# Fitting a nanobody to a nucleoside diphosphate kinase regulator

How does a binder cover a surface where aromatic and aliphatic side chains lie among acids, lysines and serines? Burying nonpolar groups usually pays, but polar groups that lose their water need new partners. That is the problem at this site on the nucleoside diphosphate kinase regulator from Gammaproteobacteria.

Target sequence: MTALPPITVSTLDRERLYALLEKHPGDQEVVDHLYDELDRARFLEPEAMPDDVVRLNSRARFLHEDSGKTYELVLSMPAEASAGDDRLSILSPVGAALLGLSVGATIEWPSKGKTLHLRLTGVAQA

Starting nanobody (VHH): EVQLVESGGGLVQPGRSLTLSCAASGFPISDYVMGWYRQAPGKQRELVAAIGSGYTKYADSVKGRFTISRDNAKNSIYLQMNSLRPEDTALYYCAAGVNWRDPDYWGQGTQVTVSS

In silico complex, binder last:
Amino acid sequence: MTALPPITVSTLDRERLYALLEKHPGDQEVVDHLYDELDRARFLEPEAMPDDVVRLNSRARFLHEDSGKTYELVLSMPAEASAGDDRLSILSPVGAALLGLSVGATIEWPSKGKTLHLRLTGVAQA
Amino acid sequence: EVQLVESGGGLVQPGRSLTLSCAASGFPISDYVMGWYRQAPGKQRELVAAIGSGYTKYADSVKGRFTISRDNAKNSIYLQMNSLRPEDTALYYCAAGVNWRDPDYWGQGTQVTVSS
Repeated sequence: MTALPPITVSTLDRERLYALLEKHPGDQEVVDHLYDELDRARFLEPEAMPDDVVRLNSRARFLHEDSGKTYELVLSMPAEASAGDDRLSILSPVGAALLGLSVGATIEWPSKGKTLHLRLTGVAQA
Repeated sequence: EVQLVESGGGLVQPGRSLTLSCAASGFPISDYVMGWYRQAPGKQRELVAAIGSGYTKYADSVKGRFTISRDNAKNSIYLQMNSLRPEDTALYYCAAGVNWRDPDYWGQGTQVTVSS
């Protein structure tokens, strides 16, 4: 991790995510990851965010390299993810790993026994 | 090698209960949305229940009767099926994916038959 730059997060998403996380709402591993990333993140106003960076409500296209499957899902707050069919919760390991990444990034989510490998291939903003 | 192995199916009378289990190997279940799906003869496979970090989802037809749970330490998920009805008869599959709609990995299934 020391070789990678901090993720980029909008100031709006920062406020929403910290409010969510203080409720301790998901698996501890995911909550800890999000706190760690936010504590070292670069923050920009929403108007200054790059178009190719994943934020809440971005539609992310990514490759799950282990299965070879491509997904296109909207990164969402948990309540919205439960209501929608094409949504991915920020509290999922994949959702947490996608936050703040630019197109072309690879994502590794280390876990016991196996690492998730993802490659972000597209982002569309709302 | 990824493997999902279901167990606990069988023949049961209406109104009774069953518990299904699914043991996963080759990946930690905490990384995925895990789910139970079912397919009755002549019908399309449908979601029964899904679980993940901060996430549960149930099909309307089973809400209030079925409960999905997981044990990350045992790398297993479970489906508690109460108040079983003949229309719950199906082959039940365990699956894992990035989301519930398009799982990456599937088990072979365990048959549940609800009949007098």

None of these binders has been made or tested; all structures and outcomes are computed. Numbering runs sequentially along each chain, without an antibody scheme. Each variant is built on and compared with the incumbent, the best design so far.

## D to G at position 31, S to K at position 53

Problem: In CDR1, D31 hydrogen-bonds to target S111. In CDR2, S53 bonds to the target backbone at D27 and L91. Is this variant predicted to bind less well?

Solution: Yes, far less well, with no reliable pose. Lysine may be too large for position 53, though either replacement could be responsible.

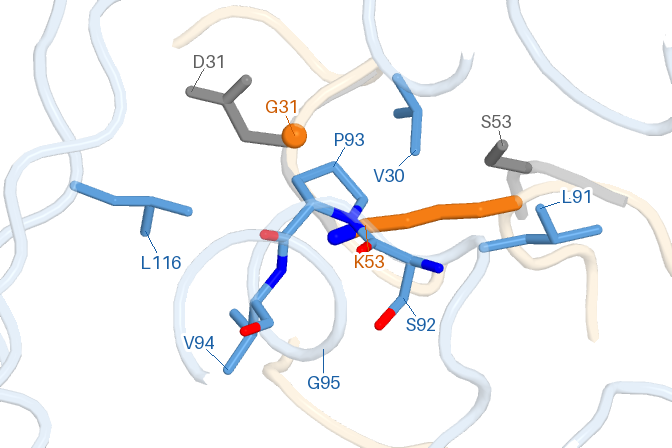
K53 and G31 are overlaid on the earlier pose near target L91, P93 and L116, with old side chains gray, new ones orange and target residues blue. In every panel, a dashed line is a polar contact in that particular model; the text goes by what most predictions agree on, which may be fewer bonds.

## Y to F at position 32, K to S at position 57

Problem: CDR1's Y32 hydrogen-bonds to target H64 and rests against H64 and L116; CDR2's K57 grazes target S82. True or false: variant and incumbent have similar predicted affinity?

Solution: True, and the incumbent stays. Neither new residue keeps a steady contact, suggesting that the old ones contribute little here.

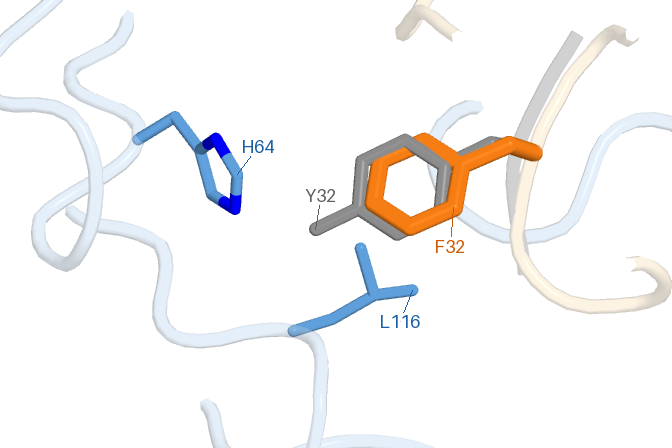
Y to F at position 32, beside target H64 and L116.

## S to T at position 53, N to I at position 99

Problem: Binder S53 bonds to the target backbone, while CDR3's N99 lies against target L73. Is the predicted effect on affinity positive, negative or null?

Solution: Strongly negative, most likely, and the variant cannot be placed with confidence. Threonine's branch may crowd the target backbone, but isoleucine's share is unknown.

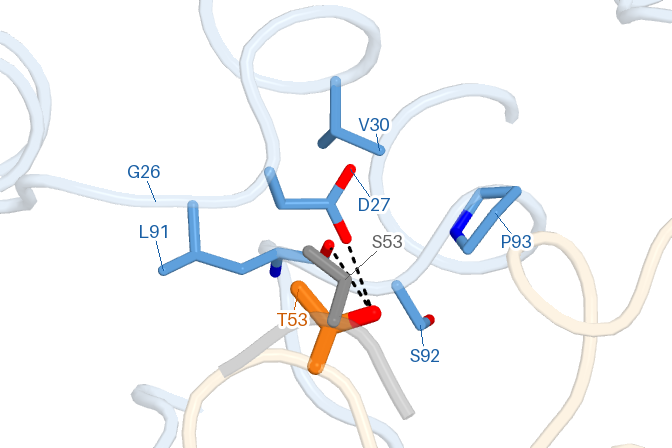
S to T at position 53, near target D27 and L91.

## R to F at position 101

Problem: CDR3's R101 leans on target D85. Is this variant worth synthesizing for tighter binding?

Solution: Probably not; predicted binding looks unchanged, so the incumbent stays. Phenylalanine meets the same aspartate, so that contact apparently needs no positive charge.

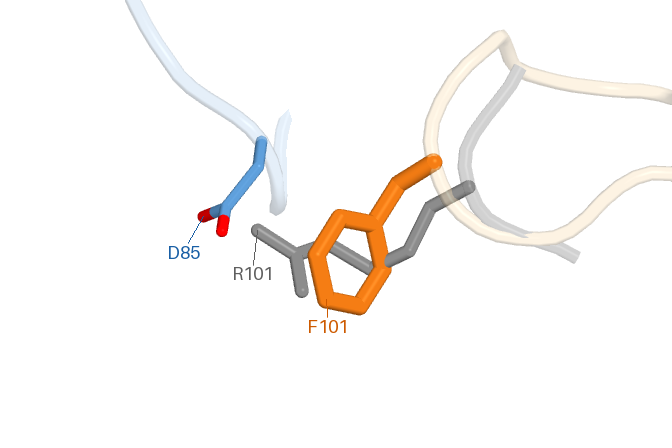
R to F at position 101, beside target D85.

## Y to L at position 32, D to Q at position 104

Problem: Binder Y32 contacts target H64 and L116. CDR3's D104 forms a salt bridge with target K69, hydrogen-bonds to H64 and Y71, and touches S67. Do the replacements impair modelled binding?

Solution: Yes, severely, and no dependable pose emerges. Glutamine cannot supply the salt bridge, a plausible cause, although leucine may also hurt.

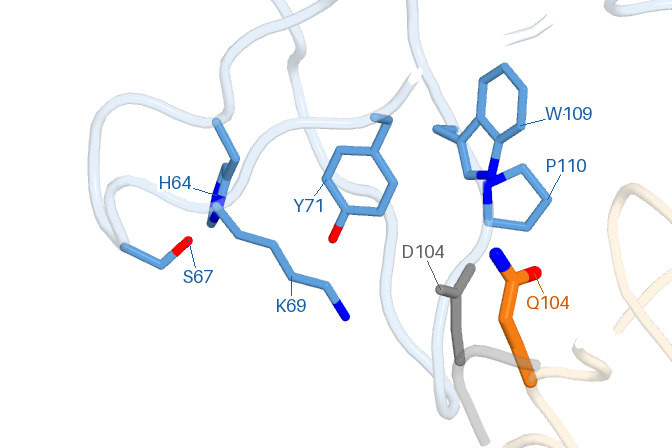
D to Q at position 104, among target H64, K69 and Y71.

## D to I at position 102, P to E at position 103

Problem: Both CDR3 residues hydrogen-bond through their backbones to target K69, and D102 adds a salt bridge. Is the variant expected to bind less well?

Solution: Yes, much less well, and its placement is uncertain. Losing proline's rigidity might loosen the loop, but the two effects cannot be separated.

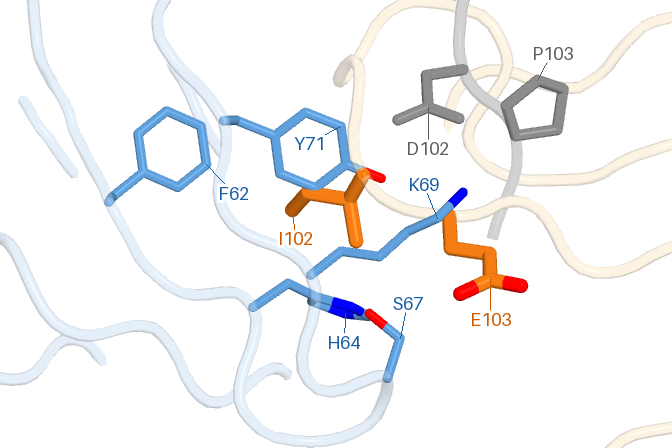
I102 and E103 are overlaid on the earlier pose near target K69 and Y71.

## S to D at position 30, D to T at position 31

Problem: CDR1's S30 skims target D27, P93 and S111, and binder D31 bonds to that serine. True or false: predicted binding stays about equal?

Solution: False; it is computed to be far worse, without a trustworthy pose. Aspartate at position 30 may be too bulky or be repelled by target D27; threonine may contribute too.

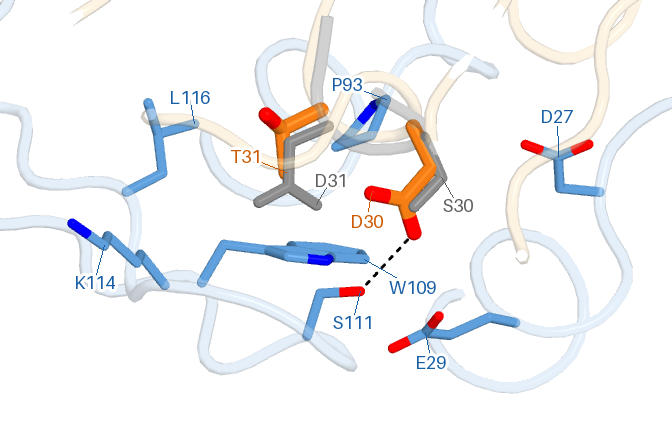
The new binder residues D30 and T31, near target D27, E29 and S111.

## S to V at position 30

Problem: Binder S30, only lightly in contact with the target, now changes alone. Is that positive, negative or null for computed affinity?

Solution: Very negative, most likely, with no convincing pose. Serine's faint contacts do not explain so large a loss; perhaps a branched, nonpolar side chain cannot fit there.

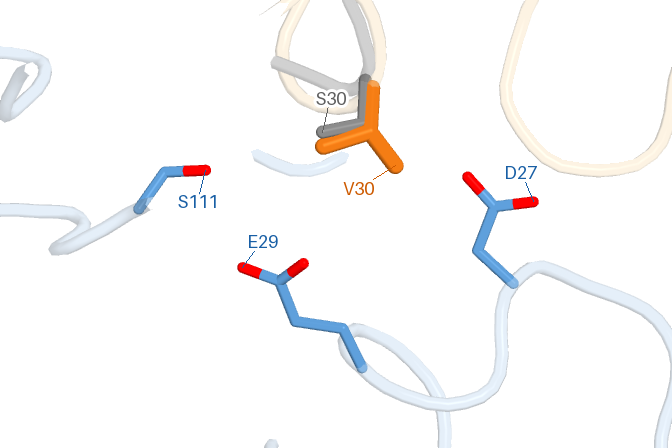
S to V at position 30, overlaid on the earlier pose near target D27, E29 and S111.

## D to N at position 102

Problem: Binder D102 holds target K69 through a salt bridge and a backbone hydrogen bond. Is the variant worth making for higher affinity?

Solution: No, it is predicted to bind far worse, and its pose is unresolved. Asparagine keeps the size but removes the charge, suggesting that the acid matters, at least in this incumbent.

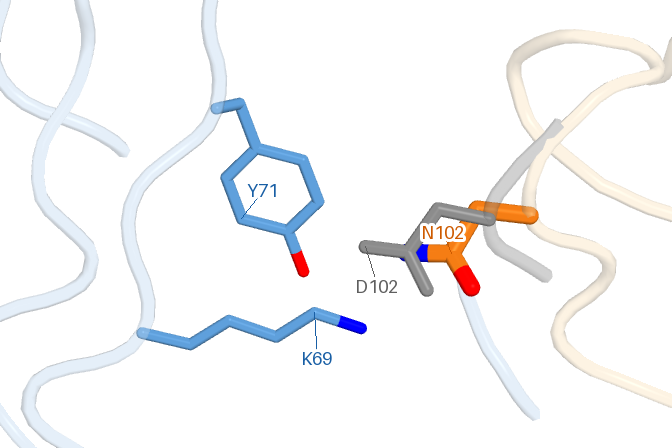
D to N at position 102, near target K69 and Y71.

## Y to F at position 55, R to F at position 101

Problem: CDR2's Y55 rests on target S82, and binder R101 on target D85. Does this pair impair predicted binding?

Solution: No, predicted binding improves, and both replacements enter the incumbent. F101 spreads across target L73, D85 and D86, F55 has no steady contact, and binder D31 gains a hydrogen bond to target W109. Since F101 alone makes little difference, removing the hydroxyl at position 55 probably helps, by itself or in combination.

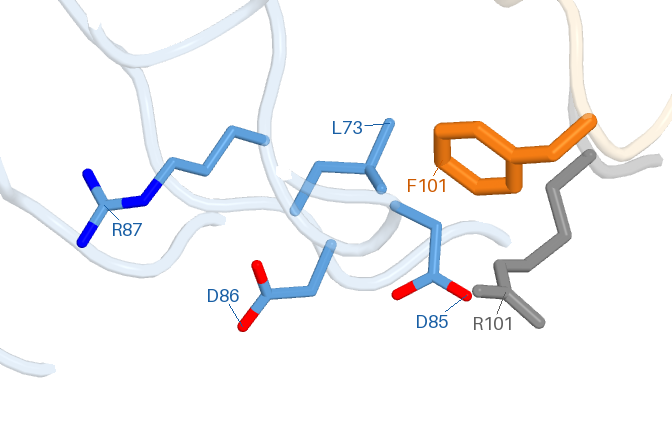
R to F at position 101, among target L73, D85 and D86.

## F to G at position 27, D to H at position 104

Problem: CDR1's F27 brushes target K114, while binder D104 engages target H64, S67, K69 and Y71. Is modelled binding weaker than the incumbent's?

Solution: Yes, far weaker. G27 makes no lasting contact, and H104 only rests against target H64. Binder D31 and Y32 lose their packing against target L116 and H64, respectively. The missing salt bridge and hydrogen bonds probably matter, though glycine could also destabilize CDR1.

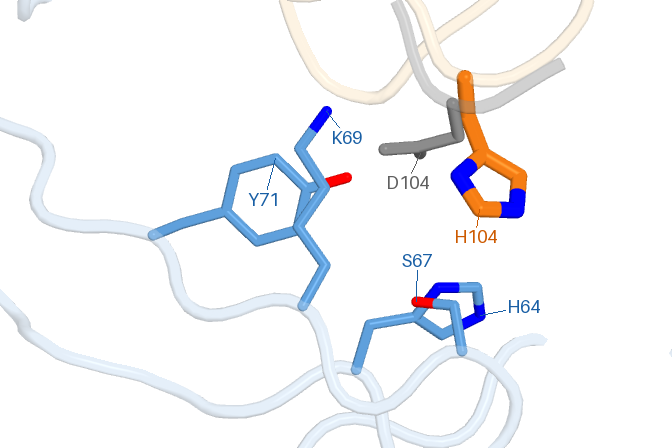
D to H at position 104, near target H64, K69 and Y71.

## D to F at position 31, F to K at position 101

Problem: Binder D31 hydrogen-bonds to target W109 and S111 and touches L116, with the target's like-charged E29 nearby. Binder F101 covers target L73, D85 and D86. True or false: computed affinity is about unchanged?

Solution: False; the variant is predicted to bind better and becomes the incumbent. F31 lies across target W109, S111, K114, T115 and L116. K101 forms a salt bridge with target D85, and binder N99 regains target L73. Relieved repulsion, nonpolar burial and the new charge pair could each contribute.

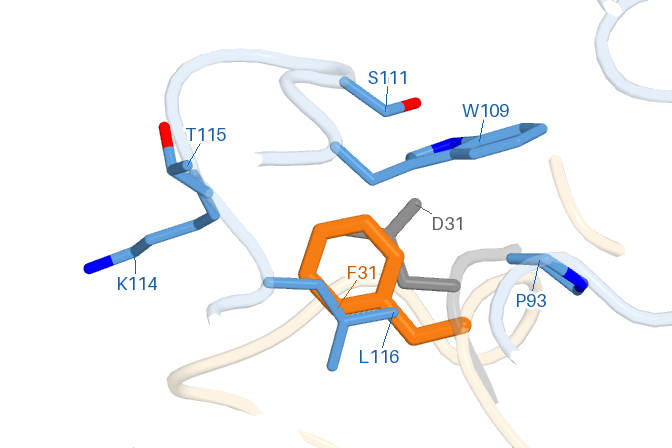
D to F at position 31, beside target W109, K114 and L116.

## W to Q at position 100, D to Y at position 104

Problem: CDR3's W100 sits against target D85. Binder D104 pairs with target K69 and hydrogen-bonds to S67 and Y71. Is the expected affinity change positive, negative or null?

Solution: Heavily negative, most likely. Q100 scarcely reaches target G84 and D85, while Y104 touches target H64, S67, K69 and Y71 without polar bonds. Binder Y32, K57 and V98 also lose contacts. Packing seems a poor substitute for the acid, although losing tryptophan may share the blame.

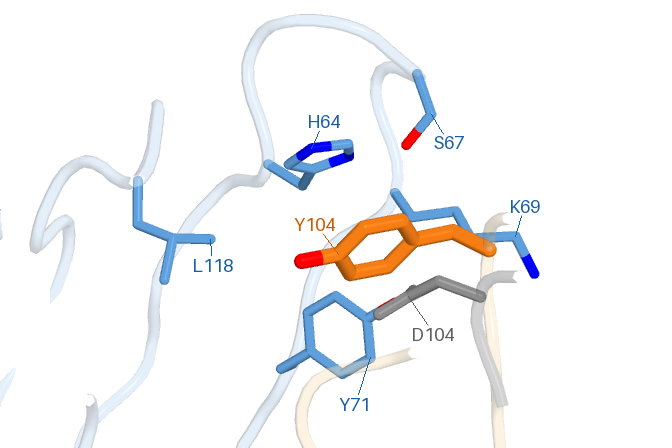
D to Y at position 104, among target H64, S67, K69 and Y71.

## S to G at position 53

Problem: Binder S53 presses against target D27 and hydrogen-bonds to the backbone there and at L91. Does this variant merit synthesis for tighter binding?

Solution: Yes, likely; predicted binding improves, and G53 joins the incumbent. Its backbone bonds to target S89. Binder F55 gains target P78 and S89, and binder K57 gains target S82, although binder V98 leaves target H64. Removing the side chain probably lets CDR2 settle closer.

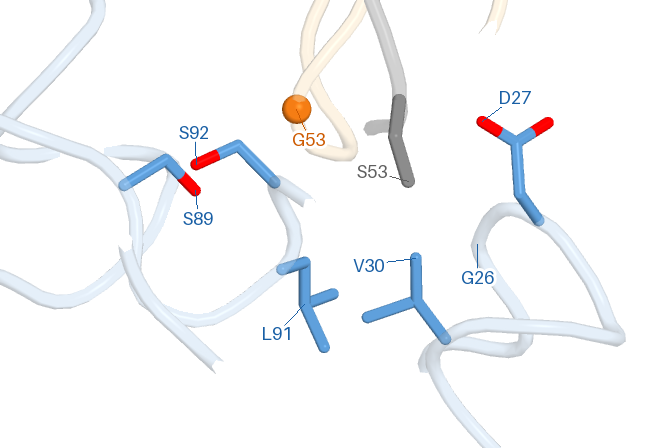
S to G at position 53, near target D27, S89 and L91.

## F to W at position 55, N to H at position 99

Problem: Binder F55 nestles against target P78, A81, S82 and S89. Binder N99 touches target L73 and bonds to D85's backbone. Does predicted binding suffer?

Solution: Yes, it is impaired, so the incumbent stays. W55 keeps only target P78 and S82, and binder W100 loses its bonds to the target backbone at A81 and S82. New hydrogen bonds, from H99 to target R87 and binder T56 to target S82, apparently cannot compensate. The larger rings may displace their neighbours.

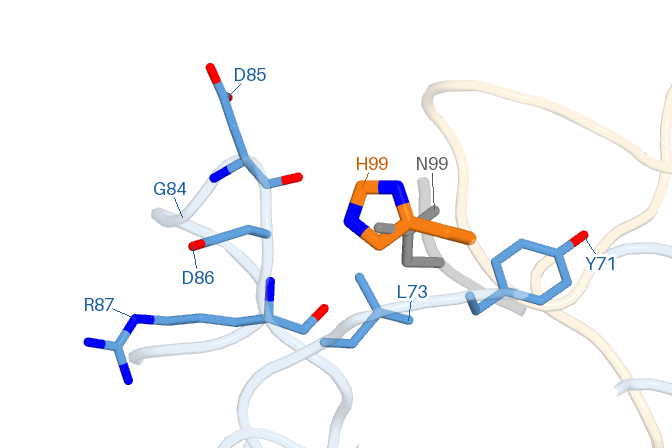
N to H at position 99, near target L73, D85 and R87.

## F to D at position 31, D to F at position 102

Problem: Binder F31 covers the target patch around W109 and L116, and binder D102 forms a salt bridge with target K69. Is the variant predicted to bind less well?

Solution: No, about as well, and the incumbent stays. D31 hydrogen-bonds to target S111, and F102 grazes target D85. Binder N99 gains a bond to target R87's backbone, while binder P28 and Y32 lose packing. The contacts do not explain this tolerance, which suggests that the value of F31 and D102 depends on context.

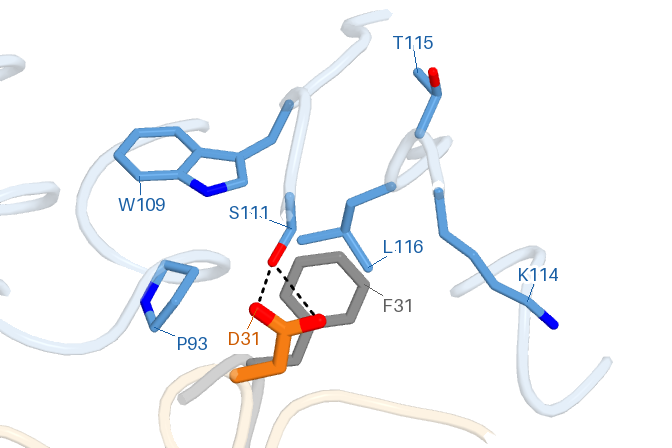
F to D at position 31, beside target W109, S111 and L116.

## What does this target want from a binder?

The best design carries F31, G53, F55 and K101. It has a confidently modelled interface and is predicted to bind far better than the start.

Final sequence: EVQLVESGGGLVQPGRSLTLSCAASGFPISFYVMGWYRQAPGKQRELVAAIGGGFTKYADSVKGRFTISRDNAKNSIYLQMNSLRPEDTALYYCAAGVNWKDPDYWGQGTQVTVSS

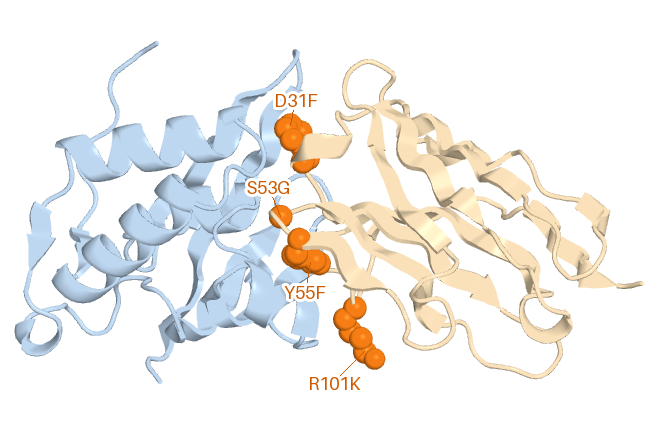
The final complex, with the target pale blue, the binder pale orange and side chains that differ from the start as orange spheres.

The predictions favor aspartate at binder position 104, facing target K69 and Y71. Every variant lacking it fares far worse, though each carries another replacement. They also favor small residues in CDR1 and CDR2: serine at 30 and glycine at 53.

In the favored model, nonpolar contact comes from F31 against target W109 and L116, F55 against target P78, and binder V98 against target F62, Y71 and V94. Binder N99 and W100 hydrogen-bond to the target backbone, K101 meets target D85, and framework R70 pairs with target D27. Position 101 accepts basic or aromatic side chains. Aspartate is the safer choice at 102, though not always required.

The predictions argue against enlarging positions 30 or 53, trading the acid at 104 for an amide or a ring, and adding bulk at 55 and 99 together.